The target is nucleoside 2-deoxyribosyltransferase from Eubacteriales.

Target sequence: MKKIFIGCPITKYIDNNTFTDEIFRCFMKEMYDLCTHYADEVFLALKREQYGKNLMTDTCTELDYNEMKTADIIVAIPEDSKGTAVELGWASAMKKKIVLILNKGKRYTPLISGLEDITDTLIIWYDKSLNDQVLHNVSLALDTLSEGL

Starting binder sequence: MDKKEKYEEIIKKIIKVIADNPTGEEVVEVIVDALLEFIELYKMDDDEDEDAEEAVEFLYSTGKYYLRKHGLDDEIKELKEEVEKVL

Modelled complex:
Amino acid sequence: MKKIFIGCPITKYIDNNTFTDEIFRCFMKEMYDLCTHYADEVFLALKREQYGKNLMTDTCTELDYNEMKTADIIVAIPEDSKGTAVELGWASAMKKKIVLILNKGKRYTPLISGLEDITDTLIIWYDKSLNDQVLHNVSLALDTLSEGL
Amino acid sequence: MDKKEKYEEIIKKIIKVIADNPTGEEVVEVIVDALLEFIELYKMDDDEDEDAEEAVEFLYSTGKYYLRKHGLDDEIKELKEEVEKVL
Repeated sequence: MKKIFIGCPITKYIDNNTFTDEIFRCFMKEMYDLCTHYADEVFLALKREQYGKNLMTDTCTELDYNEMKTADIIVAIPEDSKGTAVELGWASAMKKKIVLILNKGKRYTPLISGLEDITDTLIIWYDKSLNDQVLHNVSLALDTLSEGL
Repeated sequence: MDKKEKYEEIIKKIIKVIADNPTGEEVVEVIVDALLEFIELYKMDDDEDEDAEEAVEFLYSTGKYYLRKHGLDDEIKELKEEVEKVL
């Protein structure tokens, strides 16, 4: 596998150039490290922006779109992020494989929860927290989806 | 064997079956068998285990993915019914 694109909320976790949720920050660092075992290149906009220390406030659309164009798989935790939802729209239109991480206690637009009907998507449901089991399921999903590459 | 090691072993069995161009019946069977093995491990702990619930959901998602990939969408209803019997 050549490239993984990781999508997650960014702006809701940043206040005064500081990341406000250390648990989520640590999880996303572990997710990034996990993905480096499966692909030559891993893109995470949160990491590019140094977890809030160097937040891009100008147009990042072209940069992120170009990163998606060359990705084989997107791993996404959309939550209520509009940016991640747009990225999933790009991924599905480009026929990328999708690892979709959804909270059982949340309701999603059918345009997100229904992605498995139109693309090669594996959904990972979690209940209370993003934890080690979620990371383990991501590794297994990457194994599964990479067999088609 | 701890729960994480057992879960990984179960998933490897599923991957092995599915790599060999399975039928819909084979996909349903391997997922149900995996759920039965995991439920036995879960019962031994006697606690609500978020990791166990997440593993069950992922086994079900994996089964649906492979049924769709092979054009066996009608079997998804059967998989759901069998999973509900086990849980």

Nothing here has been tested at the bench: every structure and every effect on binding is a computed prediction.

Would the mutation Y66->F make the starting binder hold the target any differently?

No, predicted binding is essentially the same, and the start remains the incumbent. Y66, on the binder's third helix, rests against target T144. Phenylalanine keeps the ring without its hydroxyl, but the variant's placement is too uncertain to say whether that contact survives.

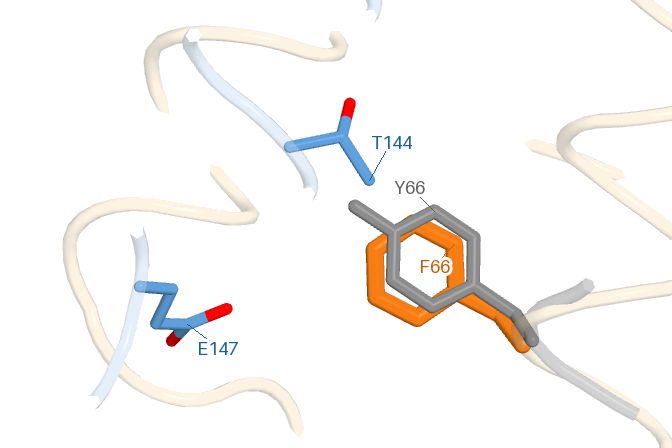
Y66->F near target T144 and E147, with the old side chain in gray, the new one in orange and target residues in blue. These views use one predicted model apiece and draw its polar contacts as dashes; the text follows the consensus of the predictions, so the two can differ.

Would E57->R, F58->Y and Y65->F together help or hurt the interaction?

They are predicted to hurt, and are dropped. All lie on helix 3. In the incumbent, E57 forms a salt bridge with target K104, F58 sits against target I124, N137, L140 and A141, and Y65 covers target D120, L122, T144 and L145. Arginine might repel K104, and a hydroxyl at 58 might suit that largely greasy patch poorly, but the variant has no reliable pose and no single mutation can be blamed.

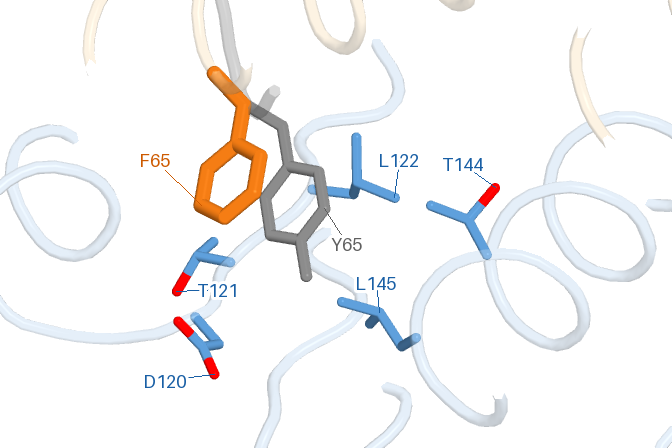
Y65->F, laid onto the earlier design's pose, with target D120, T121, L122, T144 and L145.

Do I15->L, A55->Q and E57->L leave binding better or worse than the incumbent's?

Far better in the prediction, and this variant becomes the incumbent. On helix 3, A55 only grazed target Q133, whereas the longer, polar Q55 lies against it and hydrogen-bonds to target N137. L57 keeps a hydrophobic contact with target W125 and gives up the salt bridge to target K104, which binder E53 takes over. L15, on helix 1, just reaches target E147. The helix 3 changes look the likelier contributors, though this round cannot separate the three.

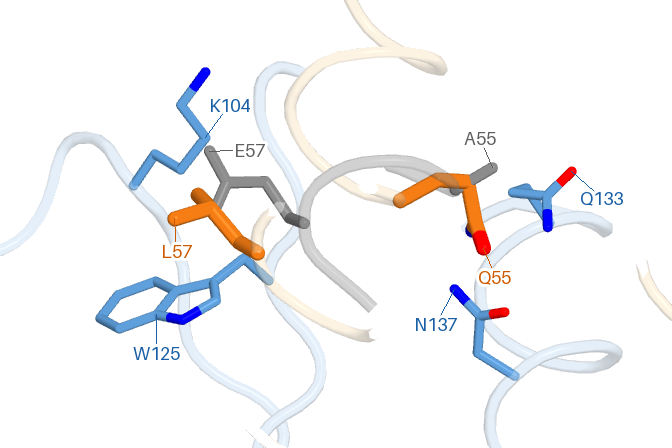
E57->L and A55->Q with target K104, W125, Q133 and N137.

Should I be worried or encouraged by K4->R, E54->K and Y65->V?

Worried: binding is predicted to worsen greatly, so the incumbent stays. K4, on helix 1, leans on target H136, and E54, on helix 3, pairs with target K104. Lysine at 54 would put like charges together, and valine is probably too small to cover the patch under Y65. These are inferences, since the variant cannot be placed with confidence.

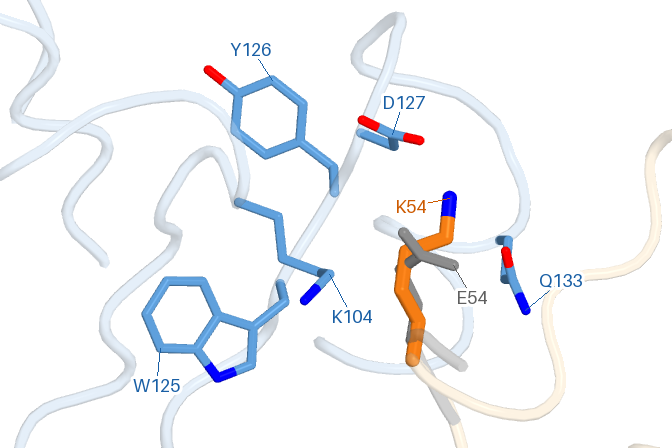
E54->K with target K104, W125, Y126, D127 and Q133.

Would the T62->I variant outcompete the incumbent for the target?

Plausibly not; the prediction has them evenly matched, and the mutation is set aside. Isoleucine makes this helix 3 position more hydrophobic, but like threonine it only brushes target L122.

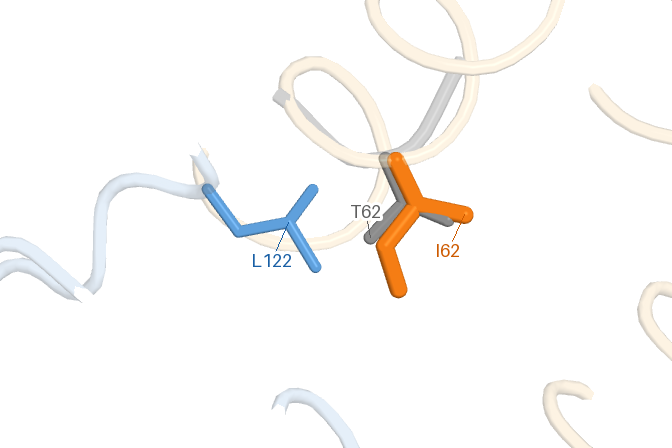
T62->I beside target L122.

Is it fair to say that Y65->F alone outperforms the incumbent?

No, it is predicted to bind worse and is not kept. Both rings lie against target D120, L122, T144 and L145, so the contacts do not explain the loss. The only chemical difference is the hydroxyl, which may suit the polar edge of this patch.

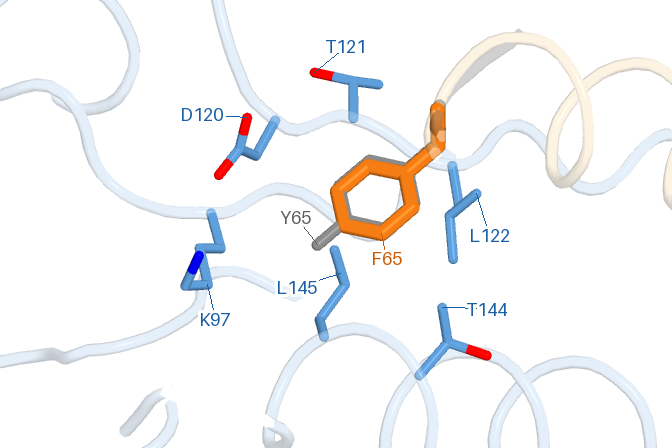
Y65->F with target K97, D120, T121, L122, T144 and L145.

Would E53->V change how strongly the binder holds the target?

Not appreciably, by the prediction, and the incumbent stands. Valine at this helix 3 position loses the salt bridge to target K104 and hardly reaches it. That bridge seems dispensable, perhaps because binder E54 also pairs with K104.

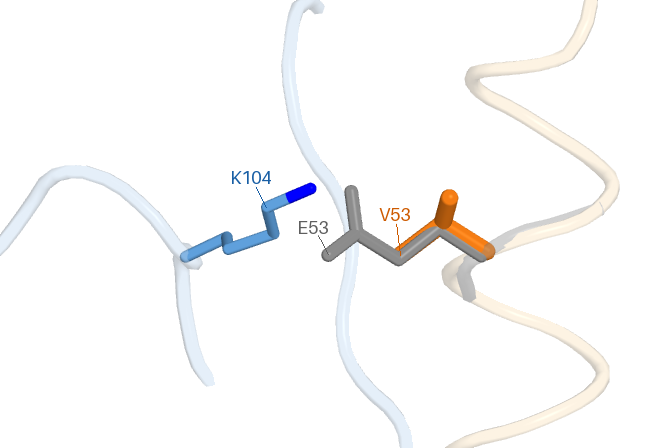
E53->V beside target K104.

Would Y7->A, I18->V and T62->I help or hurt?

They help in the prediction, and all three enter the new incumbent. On helix 1, alanine withdraws most of Y7's contact with target H136, while position 18 has no lasting target contact before or after. I62 now settles against target L122, and Y42, on binder helix 2, gains a hydrogen bond to target Q133. Since T62->I alone made no difference, the gain presumably needs at least one of the other mutations, perhaps through a small change in how the helices sit.

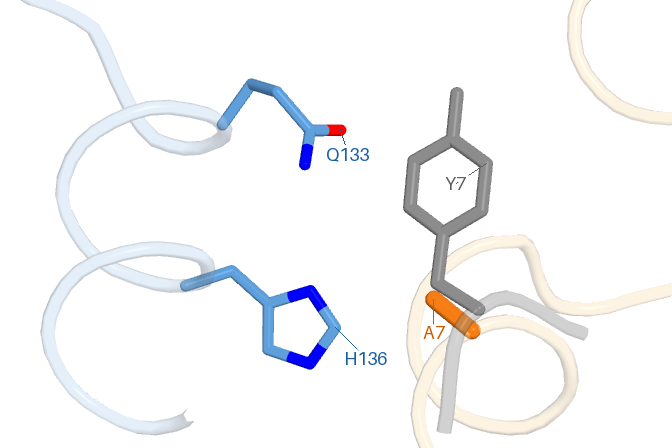
Y7->A with target Q133 and H136.

Is binding better or worse with D51->Q, S61->L and Y66->L?

It is predicted to be far worse, and none is retained. On helix 3, S61 hydrogen-bonds to the backbone of target I123; leucine still touches that residue but cannot make the bond. L66 keeps contact with target T144 but loses the tyrosine's hydrogen bond to target E147. In the loop before the helix, Q51 slips away from target Q133, and the binder's salt bridges to target K104 also vanish. Lost polar contacts are a plausible cause, with each mutation's share unknown.

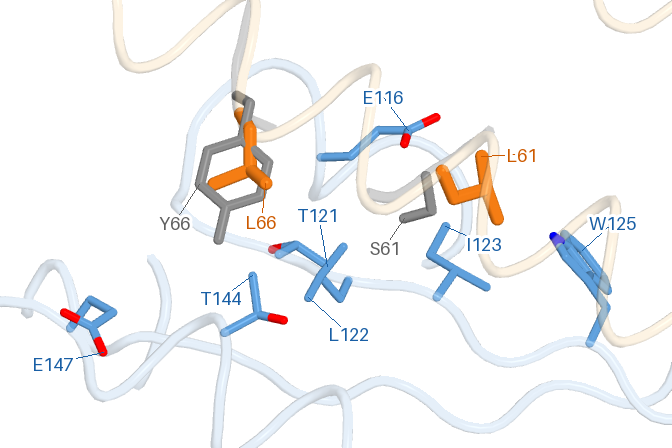
S61->L and Y66->L with target E116, T121, L122, I123, W125, T144 and E147.

Is L57->V cause for concern or for hope?

Concern: predicted binding falls sharply, so leucine stays. Valine still touches target W125, but binder E54 no longer lies against target K104, nor binder S61 against target I123. Valine is shorter, branches near the backbone and is less comfortable in a helix, so it may disturb the seating of this whole stretch.

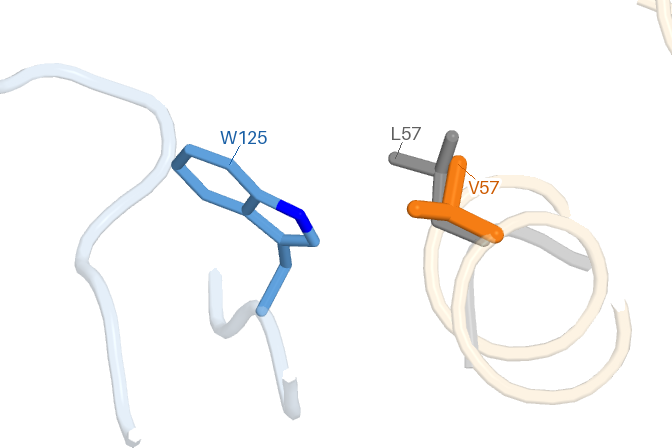
L57->V against target W125.

Would the R68->H variant beat the incumbent to the target?

No, it is expected to lose, and is discarded. R68, farther along helix 3, hydrogen-bonds to the backbone of target E116 and forms a salt bridge with target D117. Histidine makes no lasting contact, probably because it lacks both the reach and the dependable positive charge for this acidic spot.

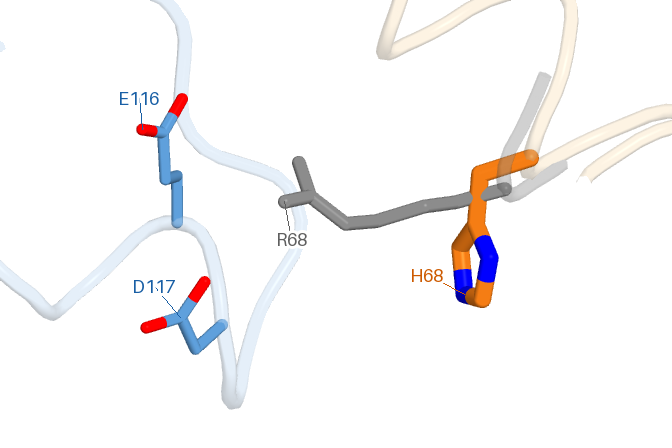
R68->H with target E116 and D117.

Is it accurate to say that Q55->Y outperforms the incumbent?

No, it underperforms in the prediction, and glutamine remains. Q55 hydrogen-bonds to target Q133 and N137. Tyrosine rests against both but bonds to target H136 instead, and binder E54 loses its salt bridge to target K104. A slim amide seems to fit between the target's amides better than a bulky ring does.

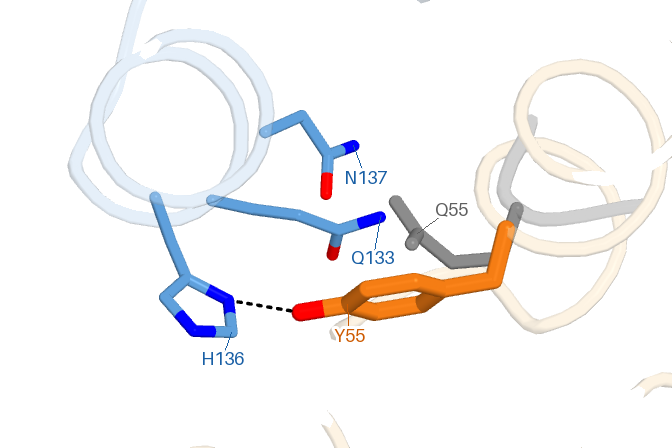
Q55->Y with target Q133, H136 and N137.

Would F58->G, K64->H and Y66->Q make the binder hold the target any differently?

Yes, more weakly according to the prediction, so the incumbent is unchanged. Glycine removes the ring that covered target I124, L140 and A141, leaving a faint contact with target N137. H64 trades a salt bridge with target E116 for a hydrogen bond and touches target W125. Q66 scarcely meets target T144 and loses the bond to target E147. The binder shifts, and its I11 leaves target L140. Losing F58 is a likely factor, though it is not isolated here.

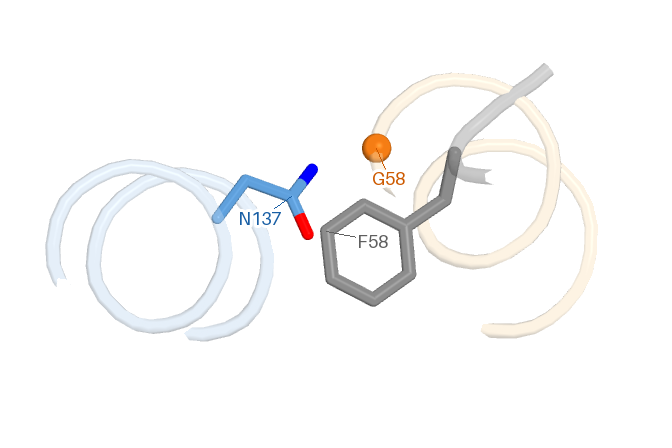
F58->G near target N137, with the old binder laid onto the new pose.

Would E54->N help or hurt the interaction?

It is predicted to help, and the variant takes over as incumbent. E54 paired with target K104 but also held its negative charge close to target D127. Neutral asparagine hydrogen-bonds to both and still touches target W125, apparently turning a repulsion into a useful contact. Binder K4 also gains a salt bridge to target D132, although several contacts with target Q133 are lost.

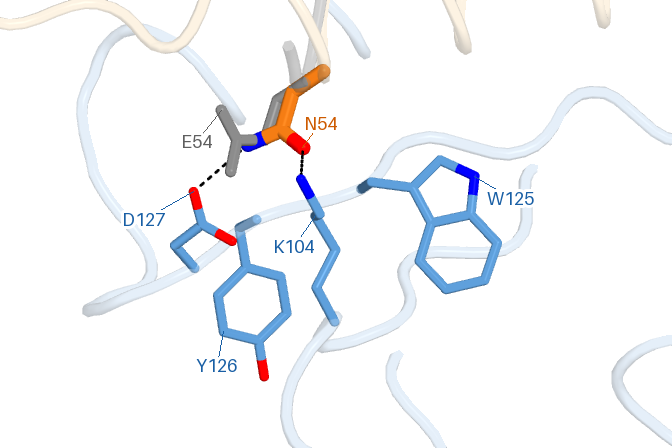
E54->N with target K104, W125, Y126 and D127.

Do E53->V, Y65->F and Y66->F leave binding better or worse?

Worse, as modelled, and they are not carried forward. V53 loses the salt bridge to target K104, while both phenylalanines keep the tyrosines' packing. Binder K4 and E8 lose their polar links to target D132 and H136. Of these mutations, only Y65->F was harmful alone, which makes it the main suspect, though those rounds used earlier incumbents.

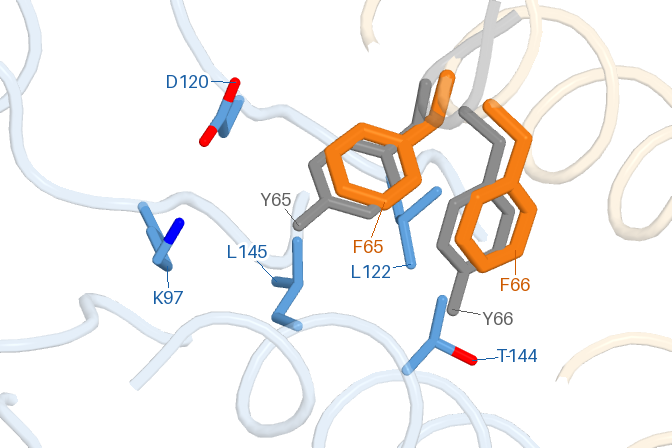
Y65->F and Y66->F with target K97, D120, L122, T144 and L145.

Should E9->Q, Q55->M and Y65->F worry me or please me?

They should worry you: predicted binding is far worse, and the incumbent holds. Position 9, on helix 1, makes no steady target contact either way. Methionine cannot reproduce Q55's hydrogen bond to target N137 and only skims that residue and target Q133. F65 packs as tyrosine did. The lost bond may compound the cost of Y65->F seen earlier.

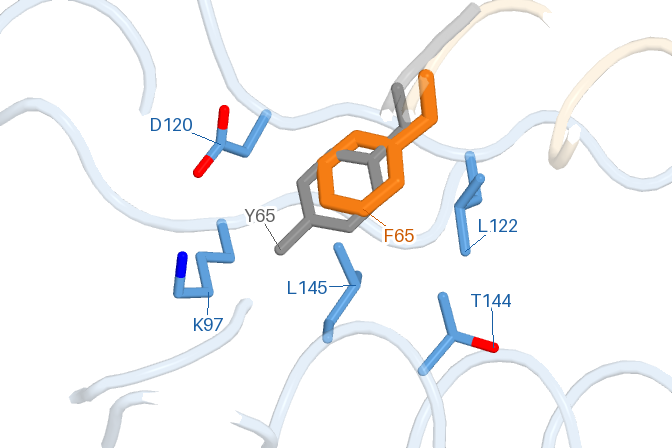
Y65->F with target K97, D120, L122, T144 and L145.

Which design comes out best overall?

The incumbent established by E54->N, which also carries Y7->A, I15->L, I18->V, A55->Q, E57->L and T62->I. It is predicted to bind far better than the start, with a confidently modelled interface.

Final binder sequence: MDKKEKAEEIIKKILKVVADNPTGEEVVEVIVDALLEFIELYKMDDDEDEDAENQVLFLYSIGKYYLRKHGLDDEIKELKEEVEKVL

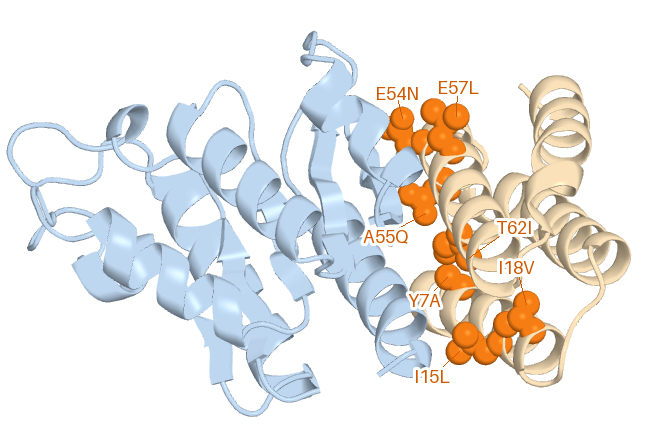
The final complex, with the target in pale blue, the binder in pale orange and side chains that differ from the start as orange spheres.

What does this target want from a binder?

The predictions favor an interface carried by helix 3, with a hydrophobic center: leucine at 57 on target W125, phenylalanine at 58 against target I124, L140 and A141, and tyrosine at 65 over target L122, T144 and L145. Binder I11 and I62 add packing, though I62 brought no gain alone.

Around that center, they favor closely matched polar groups: asparagine at 54 between target K104 and D127, glutamine at 55 for target N137, and a long cation, arginine, at 68 for target D117. Serine at 61, bonded to the backbone of target I123, and lysine at 64, paired with target E116, look worth keeping, although they and F58 were only changed alongside other residues.

Valine at 53 and phenylalanine at 66 each appear tolerable alone. The predictions argue against valine at 57, phenylalanine at 65, histidine at 68, tyrosine at 55, and a negative charge at 54 beside target D127.